# Mutating a minibinder against a flavin reductase like domain-containing protein

The target is a flavin reductase like domain-containing protein from Enterobacterales.

Target sequence: MQAVSKSEFCDAMSQICAAVHIITTAGVAGRGGFTATAVCSLSDSPPSLLVCMRRESAQHDLFKRNGHFCVNALSYAQANLAGVFADKNTEMDKRYASADWQTLRTGSPALKNALLNVDCVLENLHETTTHSIFIGRIVAIEKWQSRHSLVYFDRAYRYVKKIDAAIA

Starting binder: GRLEQIAREFKEIYRDSGKEYAKQLVWSYLVFAVFKGDYRLLEEAIEVARNYISREDYRALMLKVAKYARDDPRAYRVALRAALQ

This is the structural model for those sequences.
């Protein structure tokens, strides 16, 4: 049974609203960071998530060798930052200079004033032909006060706003 | 235009998420403008910062932009001049 075309796939995926993240690491192999939507919770026992990463990316080896990473869910105020971390022609030092960072537990850079930081130890890695699935065990979480989640939907950055329970 | 759009976004985020996130929005526009070499967007984002951010924070923000834009002489001069008002 033949797979759909790449065009059909891209069109279909554009209709799935997805939170926008910057995935970061720093360690023995150096500092890395890239914009991603392919992030999914995996389990609560142990608390874990997955991130998909293209194997031919220069950053793939960096993340693997460092063995830890932070998932930084972006607020809408950071939509342009997502553009900076998505541009493969931009040096890593210039990417990092575009924002303010802290660390939580692993030493991975954690974006200040994001929506959420989820600090992970690399627990497992599953390689496919084009991408690897990085499974992270969650060891620290920071939640921030932003009320605007950054999402990618219908080929554009958009937002979803939190509402108070009393308004519902 | 873009200036009016940035101002509307600033006000909404300020109302809903607070001052620090509204400042971050403007910072993100400034950085993106330098990153793209879009000097009109740079001027527009500076004008929003001038109009809606306290004088102390505005000056600090413009100096931060100048530092980010060190390798772009045009953006660097624009940011330094803005910091002096």
């Amino acid at each position: 049974m033949q797979a759909v075309s790449k065009s059909e796939f891209c069109d279909a995926m554009s209709q799935i609203c997805a939170a926008v993240h910057i995935i970061t690491t720093a360690g023995v192999a150096g500092r890395g960071g890239f914009t991603a939507t392919a992030v999914c919770s995996l389990s609560d026992s142990p608390p874990s998530l997955l991130v998909c990463m293209r194997r031919e990316s220069a950053q793939h080896d960096l993340f693997k060798r460092n063995g830890h990473f932070c998932v930084n869910a972006l607020s809408y105020a950071q939509a342009n930052l997502a553009g900076v971390f998505a541009d493969k022609n931009t040096e890593m030092d210039k990417r990092y200079a575009s924002a303010d960072w802290q660390t939580l537990r692993t030493g991975s850079p954690a974006l200040k004033n994001a929506l959420l930081n989820v600090d992970c130890v690399l627990e497992n890695l599953h390689e496919t032909t084009t991408h690897s699935i990085f499974i992270g065990r969650i060891v620290a979480i920071e939640k921030w006060q932003s009320r605007h989640s950054l999402v990618y939907f219908d080929r554009a950055y958009r937002y979803v706003k939190k509402i108070d329970a009393a308004i519902a | 235009g873009r200036l009016e759009q940035i101002a509307r976004e600033f006000k909404e985020i300020y109302r809903d998420s607070g001052k620090e996130y509204a400042k971050q929005l403007v910072w993100s526009y400034l950085v993106f403008a330098v990153f793209k070499g879009d000097y009109r967007l740079l001027e527009e984002a500076i004008e929003v910062a001038r109009n809606y951010i306290s004088r102390e924070d505005y000056r600090a923000l413009m100096l931060k932009v100048a530092k980010y834009a060190r390798d772009d002489p045009r953006a660097y001069r624009v940011a330094l001049r803005a910091a002096l008002q």

Every structure and outcome here comes from prediction rather than experiment.

## Y21M, F32M and F35A

Against the starting design, these mutations are predicted to leave binding about the same. On binder helix 2, Y21 hydrogen bonds to the backbone of target A114, Q145 and S146. M21 cannot, and instead lies against target A77, N113 and S146. M32 keeps the contact with target N80, while the small A35 loses target V84 and only grazes D87 and T90. Either these aromatic rings are dispensable or the changes offset each other. The start remains the working design.

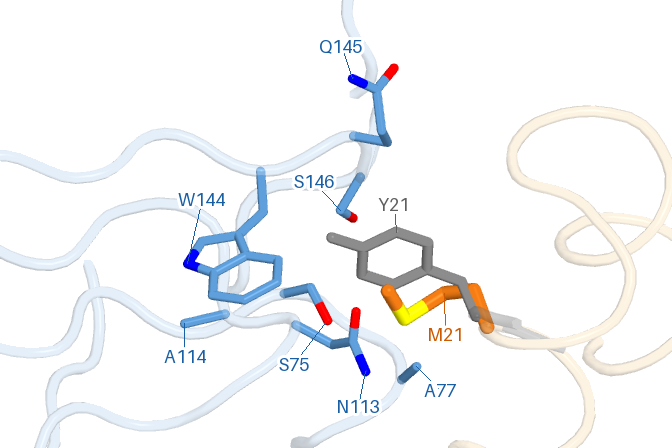
Y21M near target A77, N113 and S146, with the old side chain gray, the new one orange and target residues blue. Each close-up shows one of several predicted models, with close polar atoms joined by dashes; the discussion ignores those that don't recur across predictions.

## Y21W

Y21W is expected to leave affinity roughly intact. The indole trades tyrosine's hydrogen bonds for one to the backbone of target N113 and reaches target W144, while binder Q24 loses its bonds to target Q78 and K112. Gains and losses plausibly cancel, and the mutation is not kept.

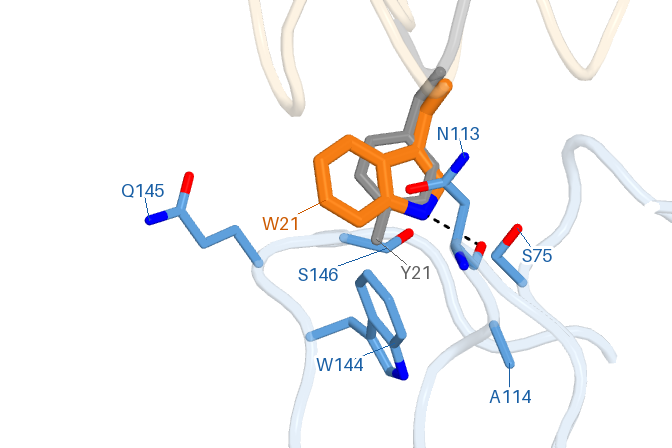
Y21W beside target N113, W144, Q145 and S146.

## Y29N

Y29N brings a severe predicted impairment, with no reliable placement on the target. Binder Y29, on helix 2, only brushes target N80, so its contacts don't explain this. The ring may support the binder's own fold, and asparagine is a poor helix former.

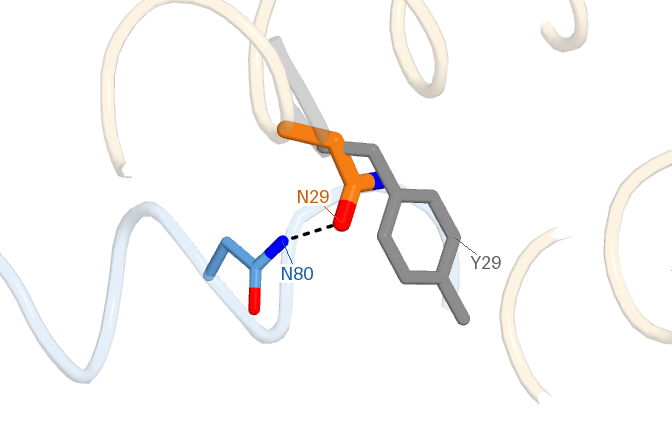
Y29N near target N80.

## S28K and Y68E

With S28K and Y68E, the modelled binder holds the target far less firmly, and its position becomes uncertain. Binder S28 hydrogen bonds to the backbone of target A77, where lysine may not fit. Y68, on binder helix 4, covers target K94, A97 and S98, a surface glutamate would cover poorly. Either could be responsible.

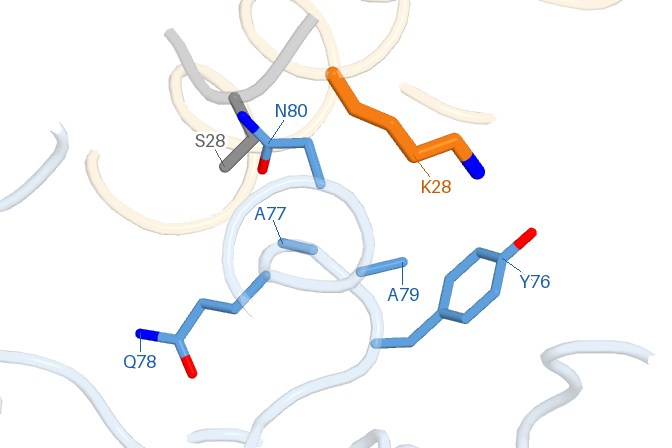
S28K beside the target stretch from Y76 to N80.

## E9F and I13T

With E9F and I13T in place, the binder is predicted to fall far short of the working design. Both sit on helix 1, where E9 skims target Y76 and I13 rests on target A77. Threonine would shrink that hydrophobic contact and phenylalanine replaces a charge with bulk, but without a trustworthy model of the complex these remain guesses.

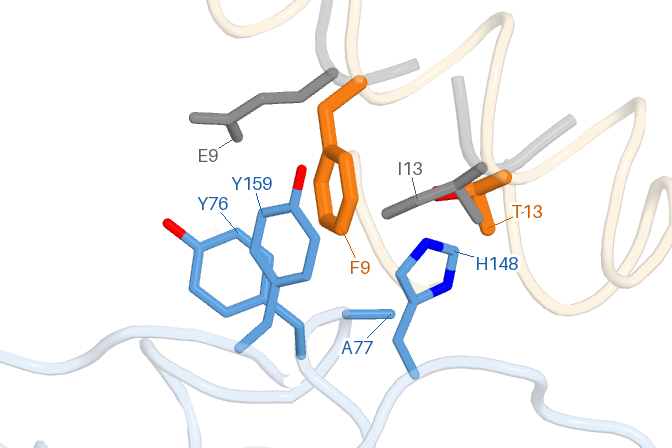
E9F and I13T with target Y76, A77, H148 and Y159.

## Y29L and Y68W

This variant's predicted affinity sinks far below the working design's, and no convincing complex emerges. Leucine keeps binder position 29 hydrophobic but removes the ring, while W68 may be too large for the patch at target K94, A97 and S98. Since Y29N alone did similar damage, the tryptophan need not be at fault.

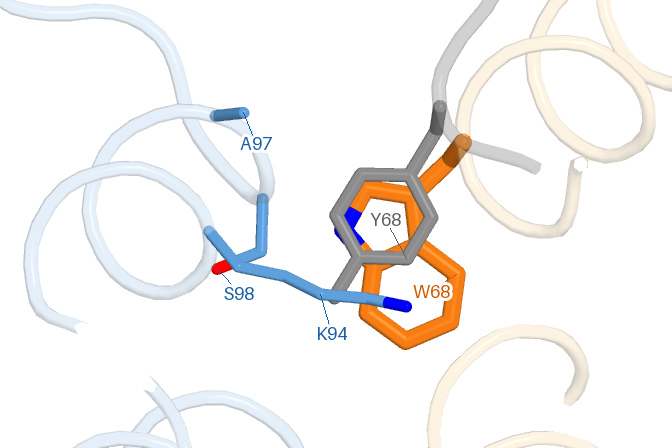
Y68W over target K94, A97 and S98.

## Q24E and F32Y

Against the working design, Q24E and F32Y are predicted to give a better binder. On helix 2, E24 keeps the hydrogen bond to target Q78 and gains contact with target A77, but gives up the bond to the backbone of target K112. Its negative charge may suit that lysine's neighborhood. Y32 meets target N80 as phenylalanine did. The credit cannot be divided, and both mutations carry forward.

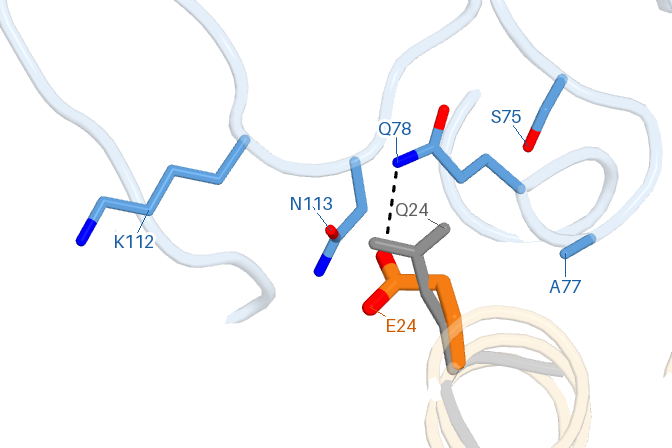
Q24E with target A77, Q78 and K112.

## S17R and F35Q

S17R and F35Q are expected to lower affinity sharply, leaving the binding mode unresolved. S17, on binder helix 1, hydrogen bonds to target H148 and the backbone of R147, and arginine would bring bulk and positive charge to that spot. Q35 puts a polar amide where a ring lay against target V84. Either might disrupt the fit.

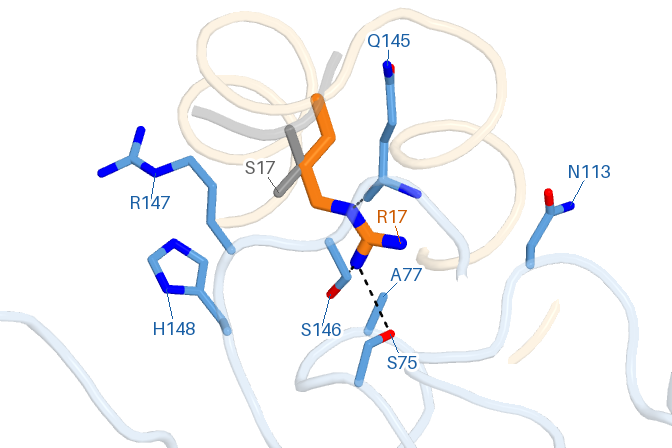
S17R near target S146, R147 and H148.

## Y29F and Y68H

Y29F with Y68H produces a large predicted loss of binding and no dependable arrangement of the two proteins. F29 lacks only the hydroxyl, and H68 offers a smaller, more polar ring to target K94, A97 and S98. Even these mild swaps are costly together, though the cause could lie at either position.

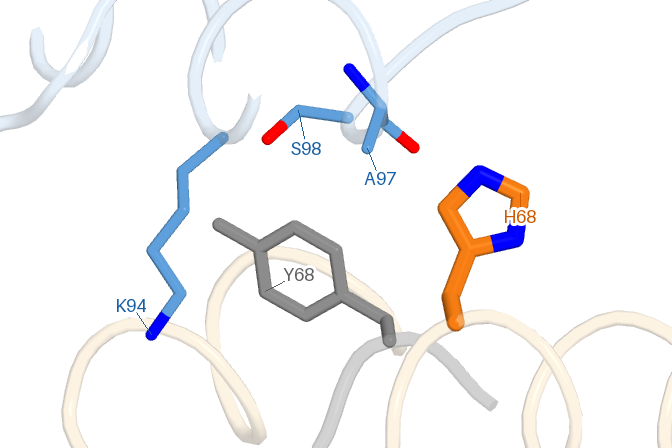
Y68H against target K94, A97 and S98.

## Y21W, S28A and F35V

With these mutations, the modelled binder holds the target more firmly, and all three enter the working design. W21 again bonds to the backbone of target N113. A28 exchanges serine's hydrogen bond to target A77 for contact with target N80, and V35 still reaches target V84, D87 and T90.

Binder Y32 now extends to target G83 and V84, and binder Y68 gains a bond to the backbone of target K94, although the salt bridge from binder K64 to target D100 goes. Smaller side chains at 28 and 35 may let helix 2 settle closer. Y21W was neutral alone in the starting design, but none of the three is isolated here.

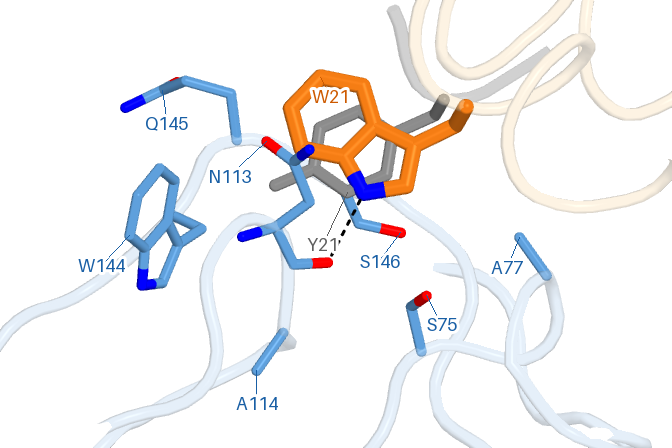
Y21W among target A77, N113, Q145 and S146.

## E20P and D71R

With E20P and D71R in place, the binder is predicted to do much worse than the working design, with no well-defined docking position. Binder E20 makes no lasting target contact, but proline could distort helix 2. D71, in a binder loop, forms a salt bridge with target K94, which arginine would likely turn into repulsion. The two effects cannot be separated.

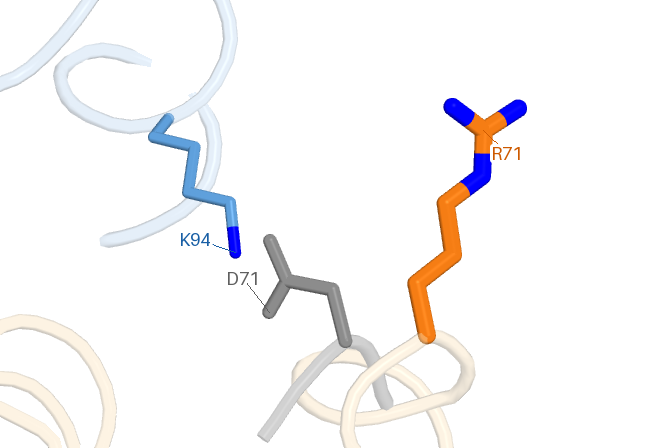
D71R next to target K94.

## E24K

The E24K variant's predicted affinity drops far below the working design's. K24 abandons target A77 and the hydrogen bond to Q78, touching target N113 instead. Binder I13 also loses target A77, and binder W21 its bond to target N113. Glutamine and glutamate can both accept a hydrogen bond and lysine's side chain cannot, which may explain the difference, along with its charge.

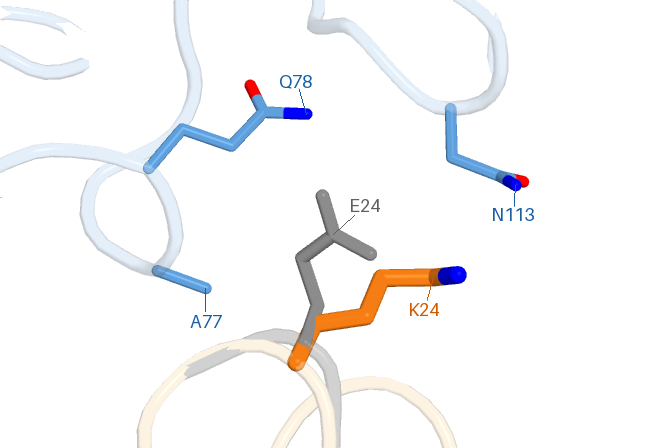
E24K with target A77, Q78 and N113.

## W21E

Against the working design, W21E is predicted to improve the binder, and it is kept. E21 gives up target N113 and Q145, stays against A77 and hydrogen bonds to S146. Binder D16 gains a hydrogen bond to target H148, while binder S17 loses its bonds to R147 and H148 and binder E24 leaves A77. This polar target loop apparently needs no large ring, and nearby R147 may favor an acid.

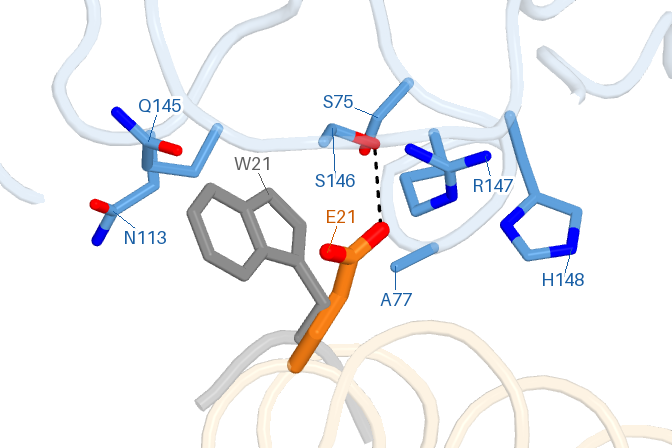
W21E near target A77, S146, R147 and H148.

## E21Q and Y29N

E21Q and Y29N are expected to weaken binding greatly, and the complex cannot be modelled with confidence. Binder Q21 loses the charge but could still hydrogen bond to target S146. N29 removes a ring that now rests on target N80. Y29N was already very damaging alone, so this says little about E21Q.

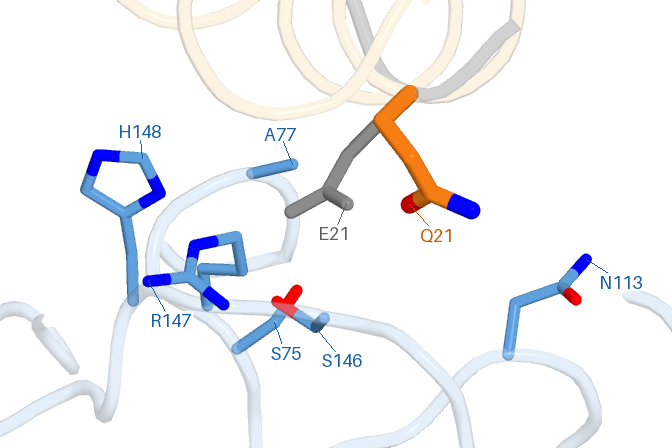
E21Q, with the variant laid onto the earlier design's pose, near target A77, S146 and R147.

## E9K and Y68H

E9K with Y68H leads to a steep predicted decline in binding, with no settled orientation on the target. Binder E9 now hydrogen bonds to target Y76, and lysine would probably break that bond. H68 would cover less of target K94, A97 and S98 than tyrosine does. Neither mutation is tested alone.

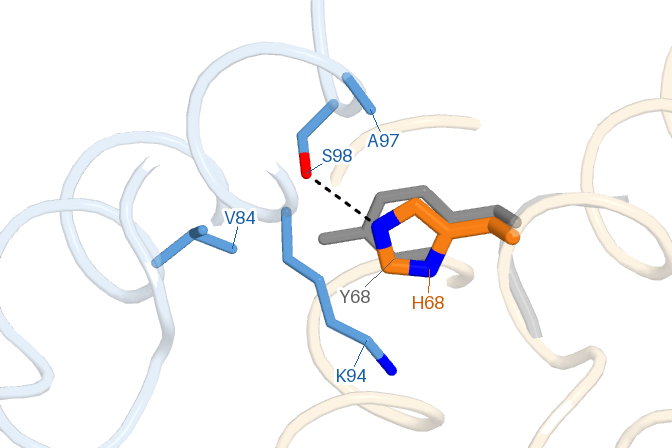
Y68H with target V84, K94, A97 and S98.

## What the predictions favor

The best design is the one reached with W21E. It differs from the start by Y21E, Q24E, S28A, F32Y and F35V, and is predicted to bind far better, with a confidently modelled interface.

Final binder: GRLEQIAREFKEIYRDSGKEEAKELVWAYLVYAVVKGDYRLLEEAIEVARNYISREDYRALMLKVAKYARDDPRAYRVALRAALQ

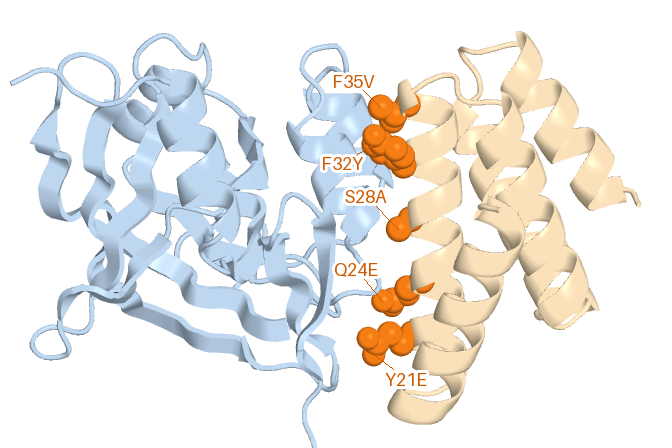
The final complex, with the target pale blue, the binder pale orange and side chains that differ from the start as orange spheres.

Binder helix 2 carries much of the interface. The predictions favor glutamate at 21, by target S146, and a hydrogen bond acceptor at 24, by target Q78. Along target N80 to T90, they favor small A28, aromatic Y32 and compact, hydrophobic V35, though these gains all came in combinations.

On either side, the favored design keeps binder I13 on target A77 and binder Y68 on target K94, A97 and S98. Its acids E9, E12, D16 and D71 pair with target Y76, Y159, K161 and K94 respectively, and binder K36 pairs with target D87.

The clearest mutations to avoid are E24K and Y29N, each predicted to be very harmful alone. Every design that replaces binder Y29 or Y68 fares far worse, as does every one that adds lysine or arginine at the interface. Most of those carry a second mutation, so treat them as cautions rather than firm rules.